# Editing a minibinder against a death-on-curing family toxin

The target was a death-on-curing family toxin from an archaeal type II toxin-antitoxin system.

Target sequence: MTGIKRDVISKHAIIKINKSIGESGVFRDEGILDYVLYNVMRSRGVNRKSAILMVGIAKNHPFVDGNKRTAYESTKVFLSLHGKKLKVKNERTKLDALFRIANGTYNINDVTIWIANHTK

Starting binder: MKKIEKVIVLGMRKLDFDNPEADNLYVKIVDSKDEEELKKVLEEALKSTSHERLKRVIEELIELLEEQ

Folding the sequences together gives this model.
């Protein structure tokens, strides 16, 4: 049996995640998140979809605040919908990657590899 | 703990507010190879930014680097 799995994280789930980390859930630019989710949908591969999601939120800032943490937690949820567990051993490793994603040092391809290395 | 590592730890906490200048500064801090380069990085950033919250964070990082 073959099929295409279409588990996606909803915009409402991402808003809840921004609230759950202590932020308002308020968009700086909702269109940014709409475009990120569109690009996730049209791409192929769980790790690449995850990278598009993480980079899109952390770098482009759809929310007023908390975009790095929202990017990480949303990606963790997305991976879990696909039976994968994103696990980073320490906070320094996680935040260092998020800063490099946000400033553009890590591109989509770099983040795809980073996710693959930290996912079981 | 080396002073560079102390500045990285405080920077990780204080620079995470979705500001491109702050994100760039954090990466420059982590990439600094010694205290002389780190001081130069921080002083350059202080001179070049007009962002008030970032200025205060940079000043705090410089104070940490200069502690006895």
């Amino acid at each position: 049996m073959t099929g295409i799995k279409r588990d996606v994280i909803s915009k409402h789930a991402i808003i809840k995640i921004n609230k759950s980390i202590g932020e308002s859930g308020v968009f700086r630019d909702e269109g940014i998140l709409d475009y990120v989710l569109y690009n996730v949908m049209r791409s192929r591969g769980v790790n690449r979809k995850s990278a598009i999601l993480m980079v899109g939120i952390a770098k482009n800032h759809p929310f007023v605040d908390g975009n790095k943490r929202t990017a990480y937690e949303s990606t963790k949820v997305f991976l879990s919908l696909h039976g994968k567990k994103l696990k980073v051993k320490n906070e320094r490793t996680k935040l260092d990657a998020l800063f490099r994603i946000a400033n553009g040092t890590y591109n989509i391809n770099d983040v795809t590899i980073w996710i693959a290395n930290h996912t079981k | 703990m080396k002073k560079i590592e102390k500045v990285i730890v405080l920077g990780m906490r204080k620079l995470d507010f979705d500001n491109p200048e702050a994100d760039n500064l954090y990466v420059k801090i982590v990439d600094s190879k010694d205290e002389e380069e780190l001081k130069k990085v921080l002083e350059e950033a202080l001179k070049s930014t007009s962002h008030e919250r970032l200025k205060r964070v940079i000043e705090e990082l410089i104070e940490l680097l200069e502690e006895q």

Every structure and effect reported here was computed, not measured.

## The binder's loop and helices

The first design made the edit N19S at binder Asn19, a loop residue with no lasting target contact. Predicted affinity fell sharply relative to the starting design, which remained the incumbent. Ser19 made no lasting contact either, so the contacts did not explain the loss.

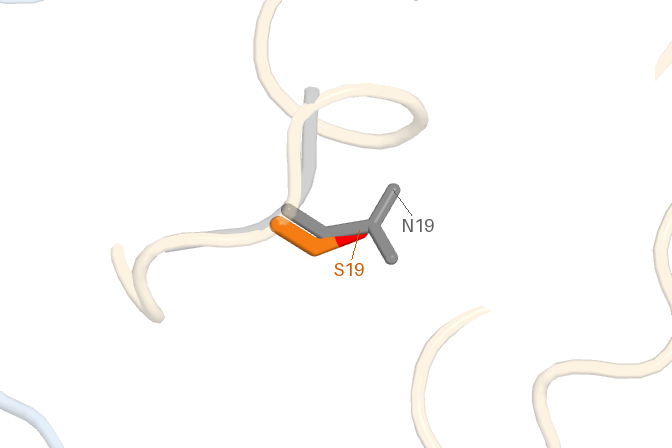
N19S, with the old side chain gray and the new one orange; target residues, blue in close-ups, are too distant to appear. In every panel, a dashed line is a polar contact in that particular model; the text counts only contacts that most of the models share.

D31Y replaced Asp31 in binder helix 2, which formed a salt bridge with target Arg100. The predicted effect on binding was strongly unfavorable. The variant could not be placed reliably on the target; losing the charge pair and adding a bulky ring may both have contributed.

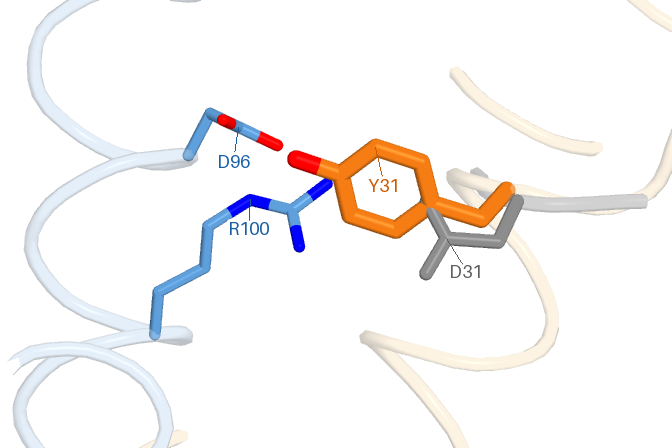
D31Y laid onto the earlier design's pose, with target Asp96 and Arg100.

M12Y changed Met12 in binder helix 1, which lay against target Arg92 and Leu95. All told, the variant was predicted to bind far more weakly. No dependable pose emerged. A rigid ring probably could not fit where flexible methionine did.

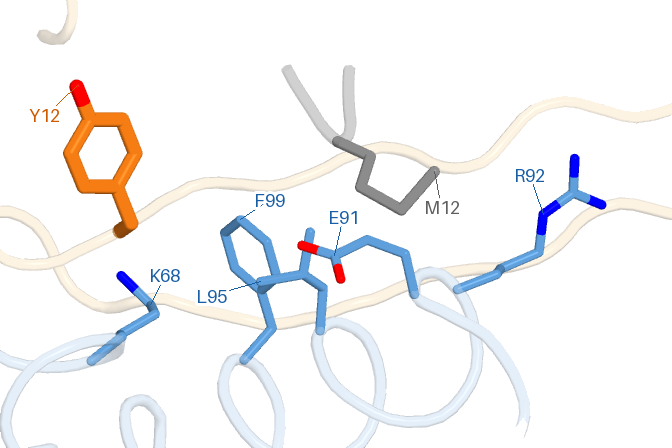
M12Y laid onto the earlier design's pose, near target Arg92, Leu95 and Phe99.

E35D shortened Glu35 in binder helix 3, which had no regular target partner. Incorporating it left expected affinity about the same, and it was not kept. Asp35 also found no partner, and a new salt bridge between binder Glu5 and target Arg92 brought no evident benefit.

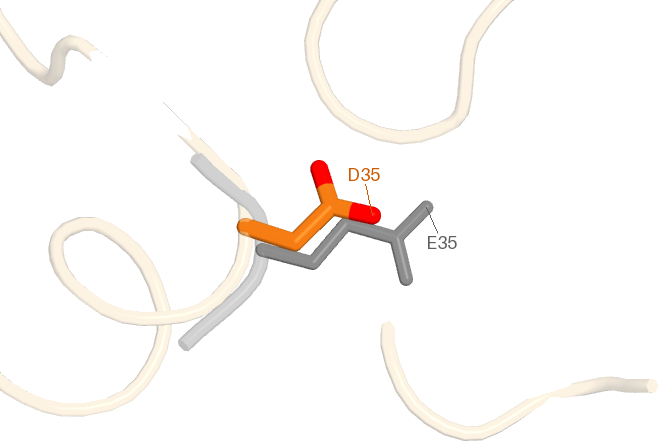
E35D, with no target residue close enough to draw.

V9Y enlarged Val9 in binder helix 1, which had no persistent target contact. Predicted affinity rose, and this design became the incumbent. Tyr9 made no persistent contact at this stage either, leaving the gain unexplained.

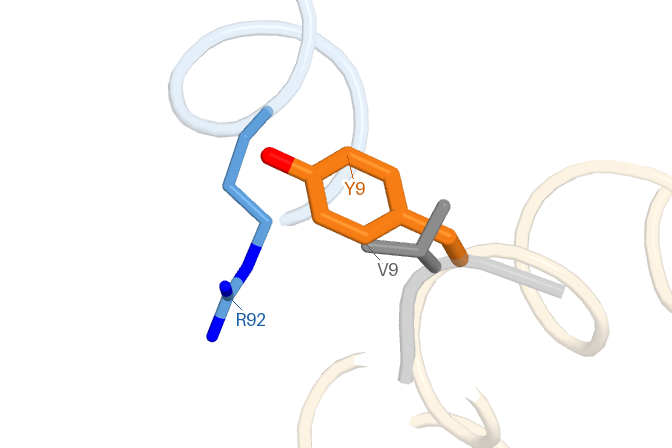
V9Y with target Arg92.

## Around target Phe99 and the binder's loop

V27H replaced binder Val27, which rested on target Phe99 and Arg100. The computed effect on binding was strongly unfavorable, so Val27 stayed. The variant's placement was uncertain, but a larger, polar ring plausibly suited this spot less than a compact hydrophobic group.

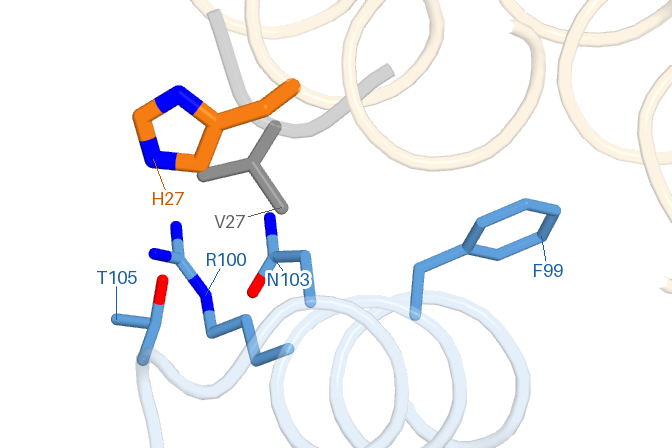
V27H with target Phe99, Arg100, Asn103 and Thr105.

D23E lengthened binder Asp23, which formed a salt bridge with target Lys68 and touched target Phe99. The variant was predicted to bind much more weakly and was dropped. Glu23 kept both contacts and also reached target Ala102, so no lost partner explained the result. The extra methylene may have strained the fit.

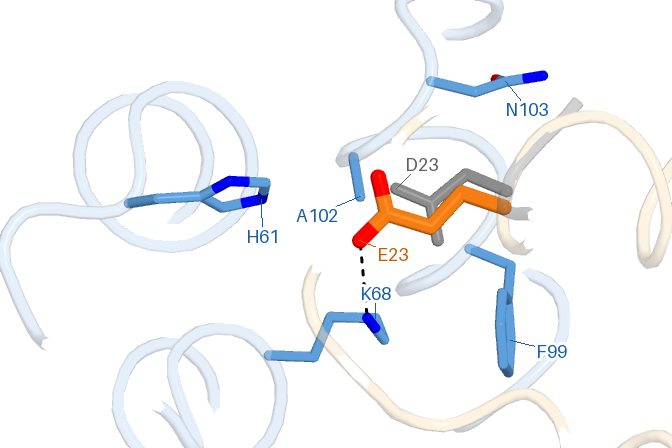
D23E near target Lys68, Phe99 and Ala102.

N19S was tried again, now alongside Tyr9, with binder Asn19 still lacking a stable target contact. Incorporating it greatly reduced predicted affinity, and the incumbent stood. Ser19 again engaged nothing consistently. Asparagine may have helped shape the binder's loop, though the contacts could not show this.

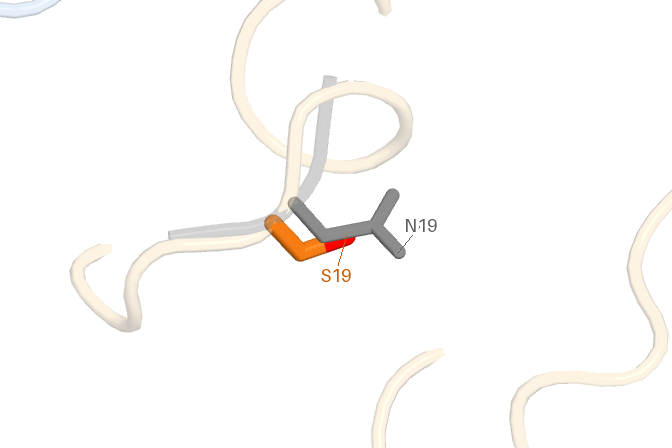
N19S, with no target residue within drawing range.

L15I swapped binder Leu15, which leaned on target Phe99, for its isomer. Modelled affinity fell steeply, and Leu15 was retained. No reliable pose was found. Branching closer to the backbone may have spoiled the fit against the aromatic ring.

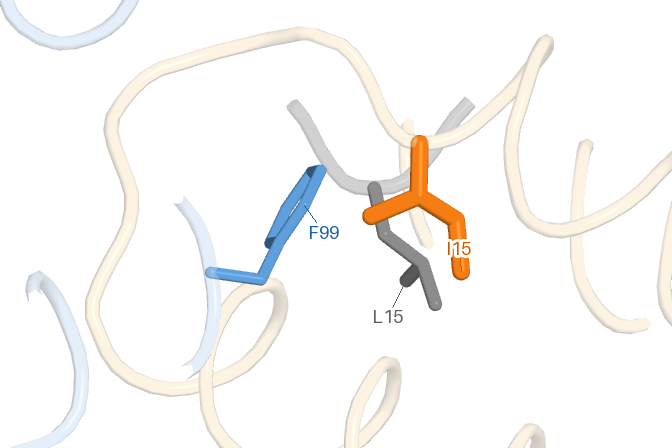
L15I with target Phe99.

## Binder helix 2, facing target Asp96 and Arg100

V30A trimmed binder Val30, which sat against target Asp96. The predicted effect on binding was favorable, and the edit joined V9Y in the incumbent. Ala30 only grazed target Asp96 and Arg100. Binder Met12 gained contact with target Asp96, while binder Ile8 and Val27 lost their packing on target Arg92 and Phe99, respectively. Less hydrophobic bulk beside a carboxylate may have let the helices settle differently.

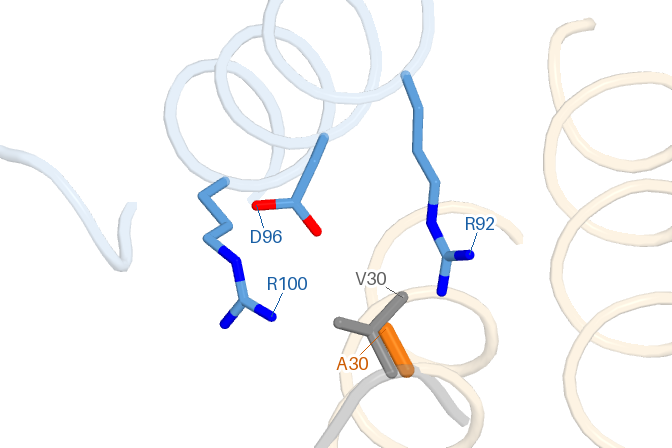
V30A with target Arg92, Asp96 and Arg100.

V27H was repeated on this incumbent, where binder Val27 packed only against target Arg100. All told, the variant was predicted to bind far more weakly and was discarded. Its pose was again unresolved, suggesting that the nearby trim had not made histidine easier to accommodate.

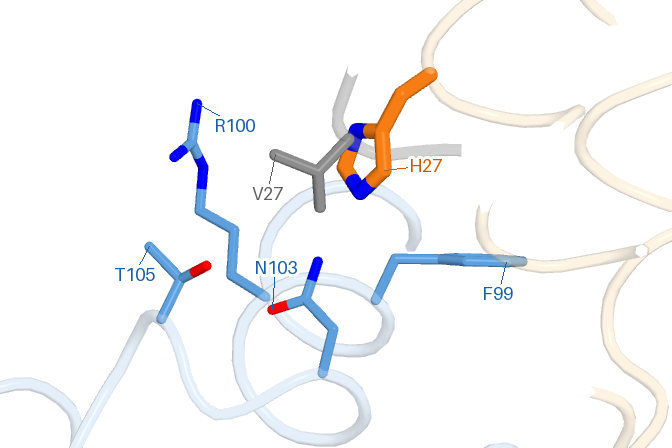
V27H beside target Phe99, Arg100, Asn103 and Thr105.

Y26A removed the ring of binder Tyr26, which hydrogen-bonded to target Asp96 and lay against both it and target Phe99. Incorporating the edit boosted predicted affinity, and it was carried forward. Ala26 still touched target Phe99. Binder Tyr9 now reached target Glu91 and Leu95, and binder Met12 gained contact with target Phe99 as binder Asp16 lost it. The freed space probably let helix 1 pack better, outweighing the lost hydrogen bond.

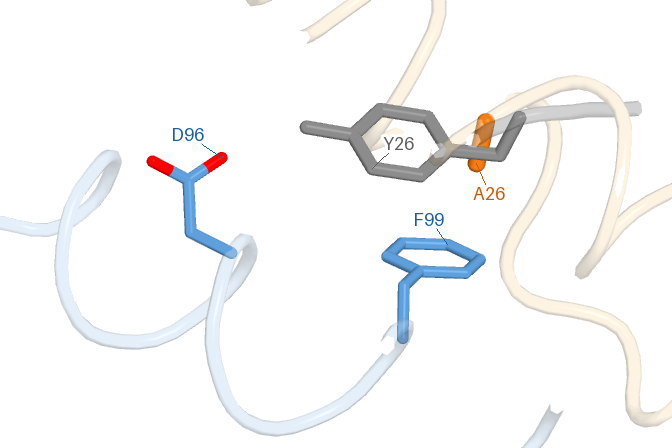
Y26A with target Asp96 and Phe99.

## The end of binder helix 1 and the acidic loop

L15Q put an amide in place of binder Leu15, still resting on target Phe99. Predicted affinity fell far below the incumbent's, and the edit was dropped. Gln15 kept the contact, and binder Ile8 and Asp23 gained contacts with target Arg92 and Asn103, respectively. Taken with L15I, this suggested that both leucine's shape and its hydrophobicity mattered.

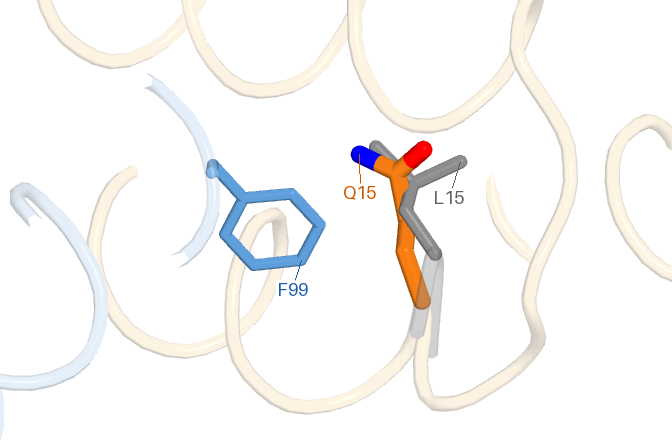
L15Q with target Phe99.

D18N neutralized binder Asp18, which sat near the like charge of target Asp65. On the target, it also touched His61 and Asn67, formed a salt bridge with Lys68, and hydrogen-bonded to Asn67 and the backbone of Gly66 and Asn67. The computed effect on binding was unfavorable, so Asp18 stayed. Asn18 only packed against and hydrogen-bonded to target His61. The carboxylate's network was apparently worth more than any relief from repulsion.

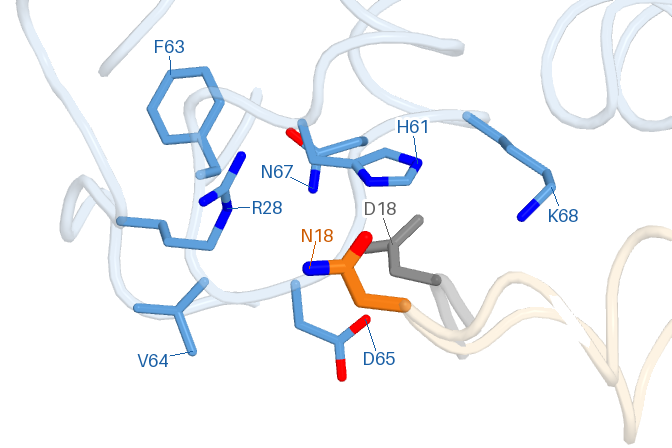
D18N near target His61, Asp65, Asn67 and Lys68.

## The binder's helices along target Arg92 to Arg100

V27Y enlarged binder Val27, which in this incumbent touched both target Phe99 and Arg100. The variant was predicted to bind much more weakly and was set aside. Tyr27 kept only target Arg100, and binder Leu15 also lost target Phe99. As with histidine, a large ring with a polar group seemed a poor fit.

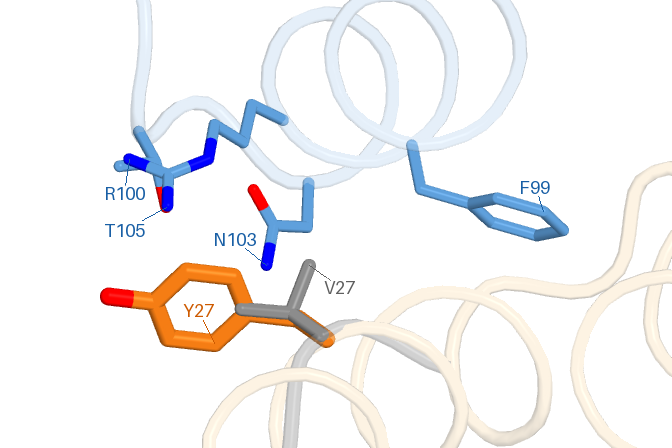
V27Y with target Phe99, Arg100, Asn103 and Thr105.

D31R reversed the charge of binder Asp31, the salt-bridge partner of target Arg100. Incorporating it reduced expected affinity, and the incumbent held. Arg31 made no lasting target contact. Both arginine and tyrosine removed the acid, making the lost charge pair the likely shared cause.

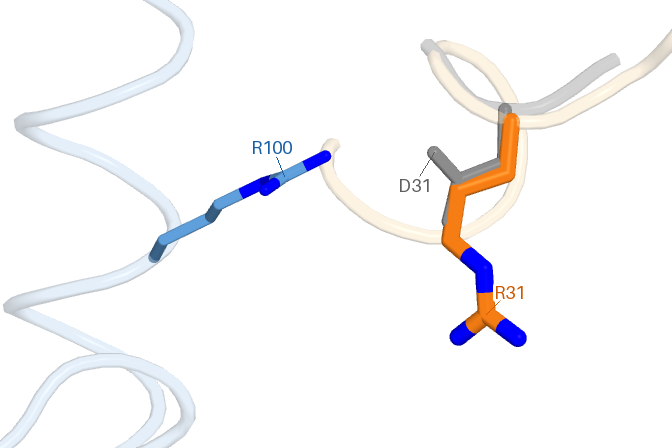
D31R with target Arg100.

I8L altered binder Ile8, which only brushed target Arg92. Predicted affinity fell, and Ile8 was kept. Leu8 packed against target Arg92 and binder Arg13 reached target Leu95, but the backbone of binder Ala30 lost its hydrogen bond to target Arg92. The new packing may have drawn that arginine from a better position.

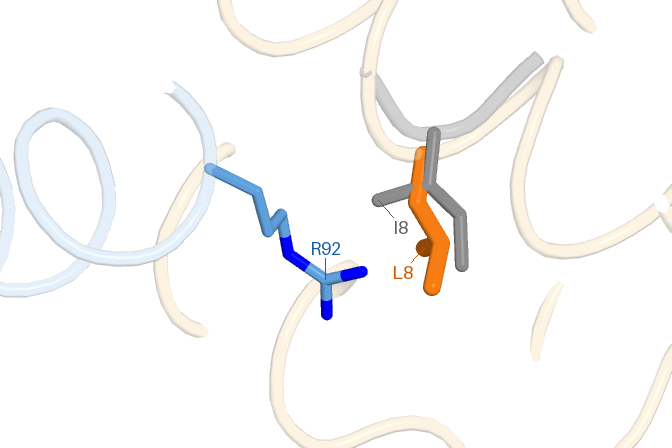
I8L with target Arg92.

A22G removed the methyl group of binder Ala22, in marginal contact with target Phe99. The predicted effect on binding was about neutral, and the incumbent was unchanged. Gly22 was similarly marginal, suggesting that the methyl had contributed little.

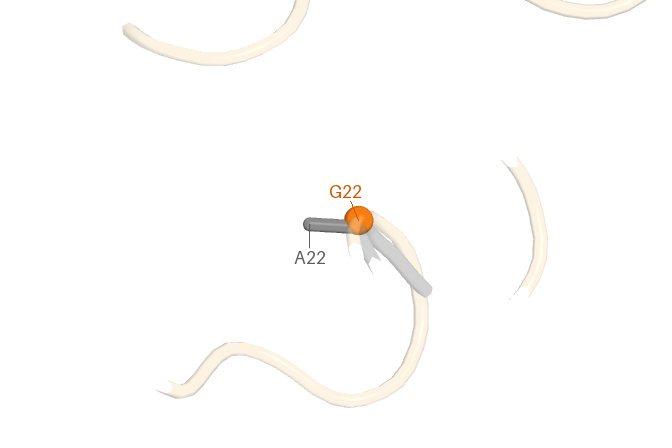
A22G, with no target residue near enough to draw.

## The whole interface

The best design carried V9Y, Y26A and V30A. Its modelled interface was confident, and it was predicted to bind far better than the starting design.

Final binder: MKKIEKVIYLGMRKLDFDNPEADNLAVKIADSKDEEELKKVLEEALKSTSHERLKRVIEELIELLEEQ

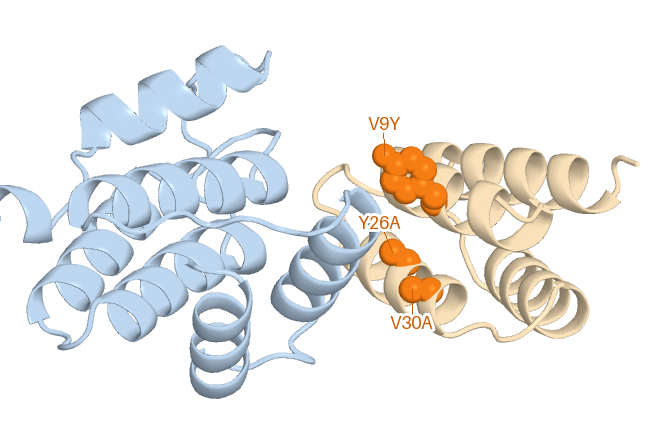
The final complex, with the target pale blue, the binder pale orange and side chains that differ from the start as orange spheres.

The predictions favored a closely fitted hydrophobic patch around target Phe99, built from flexible Met12, Leu15 and compact Val27 on the binder. They preferred small side chains at binder positions 26 and 30, where Ala26 touched target Phe99 and the Ala30 backbone hydrogen-bonded to target Arg92. They also favored binder Tyr9, which ended up against target Glu91, Arg92 and Leu95.

Around that patch, the favored design met the target's basic residues with aspartates: binder Asp18 and Asp23 paired with target Lys68, and binder Asp31 with target Arg100. Binder Asp16 bridged target Lys68 and Arg69, and binder Asn24 hydrogen-bonded to target Asn103, though neither was tested by an edit.

On the binder, the predictions argued against the rings tried at positions 12 and 27, altered branching at 8 and 15, a polar side chain at 15, a longer acid at 23, and loss of the negative charge at 18 or 31. They also favored keeping Asn19 over serine, despite its lack of a target partner. Overall, they rewarded side chains of fitting size and charge more reliably than added contacts.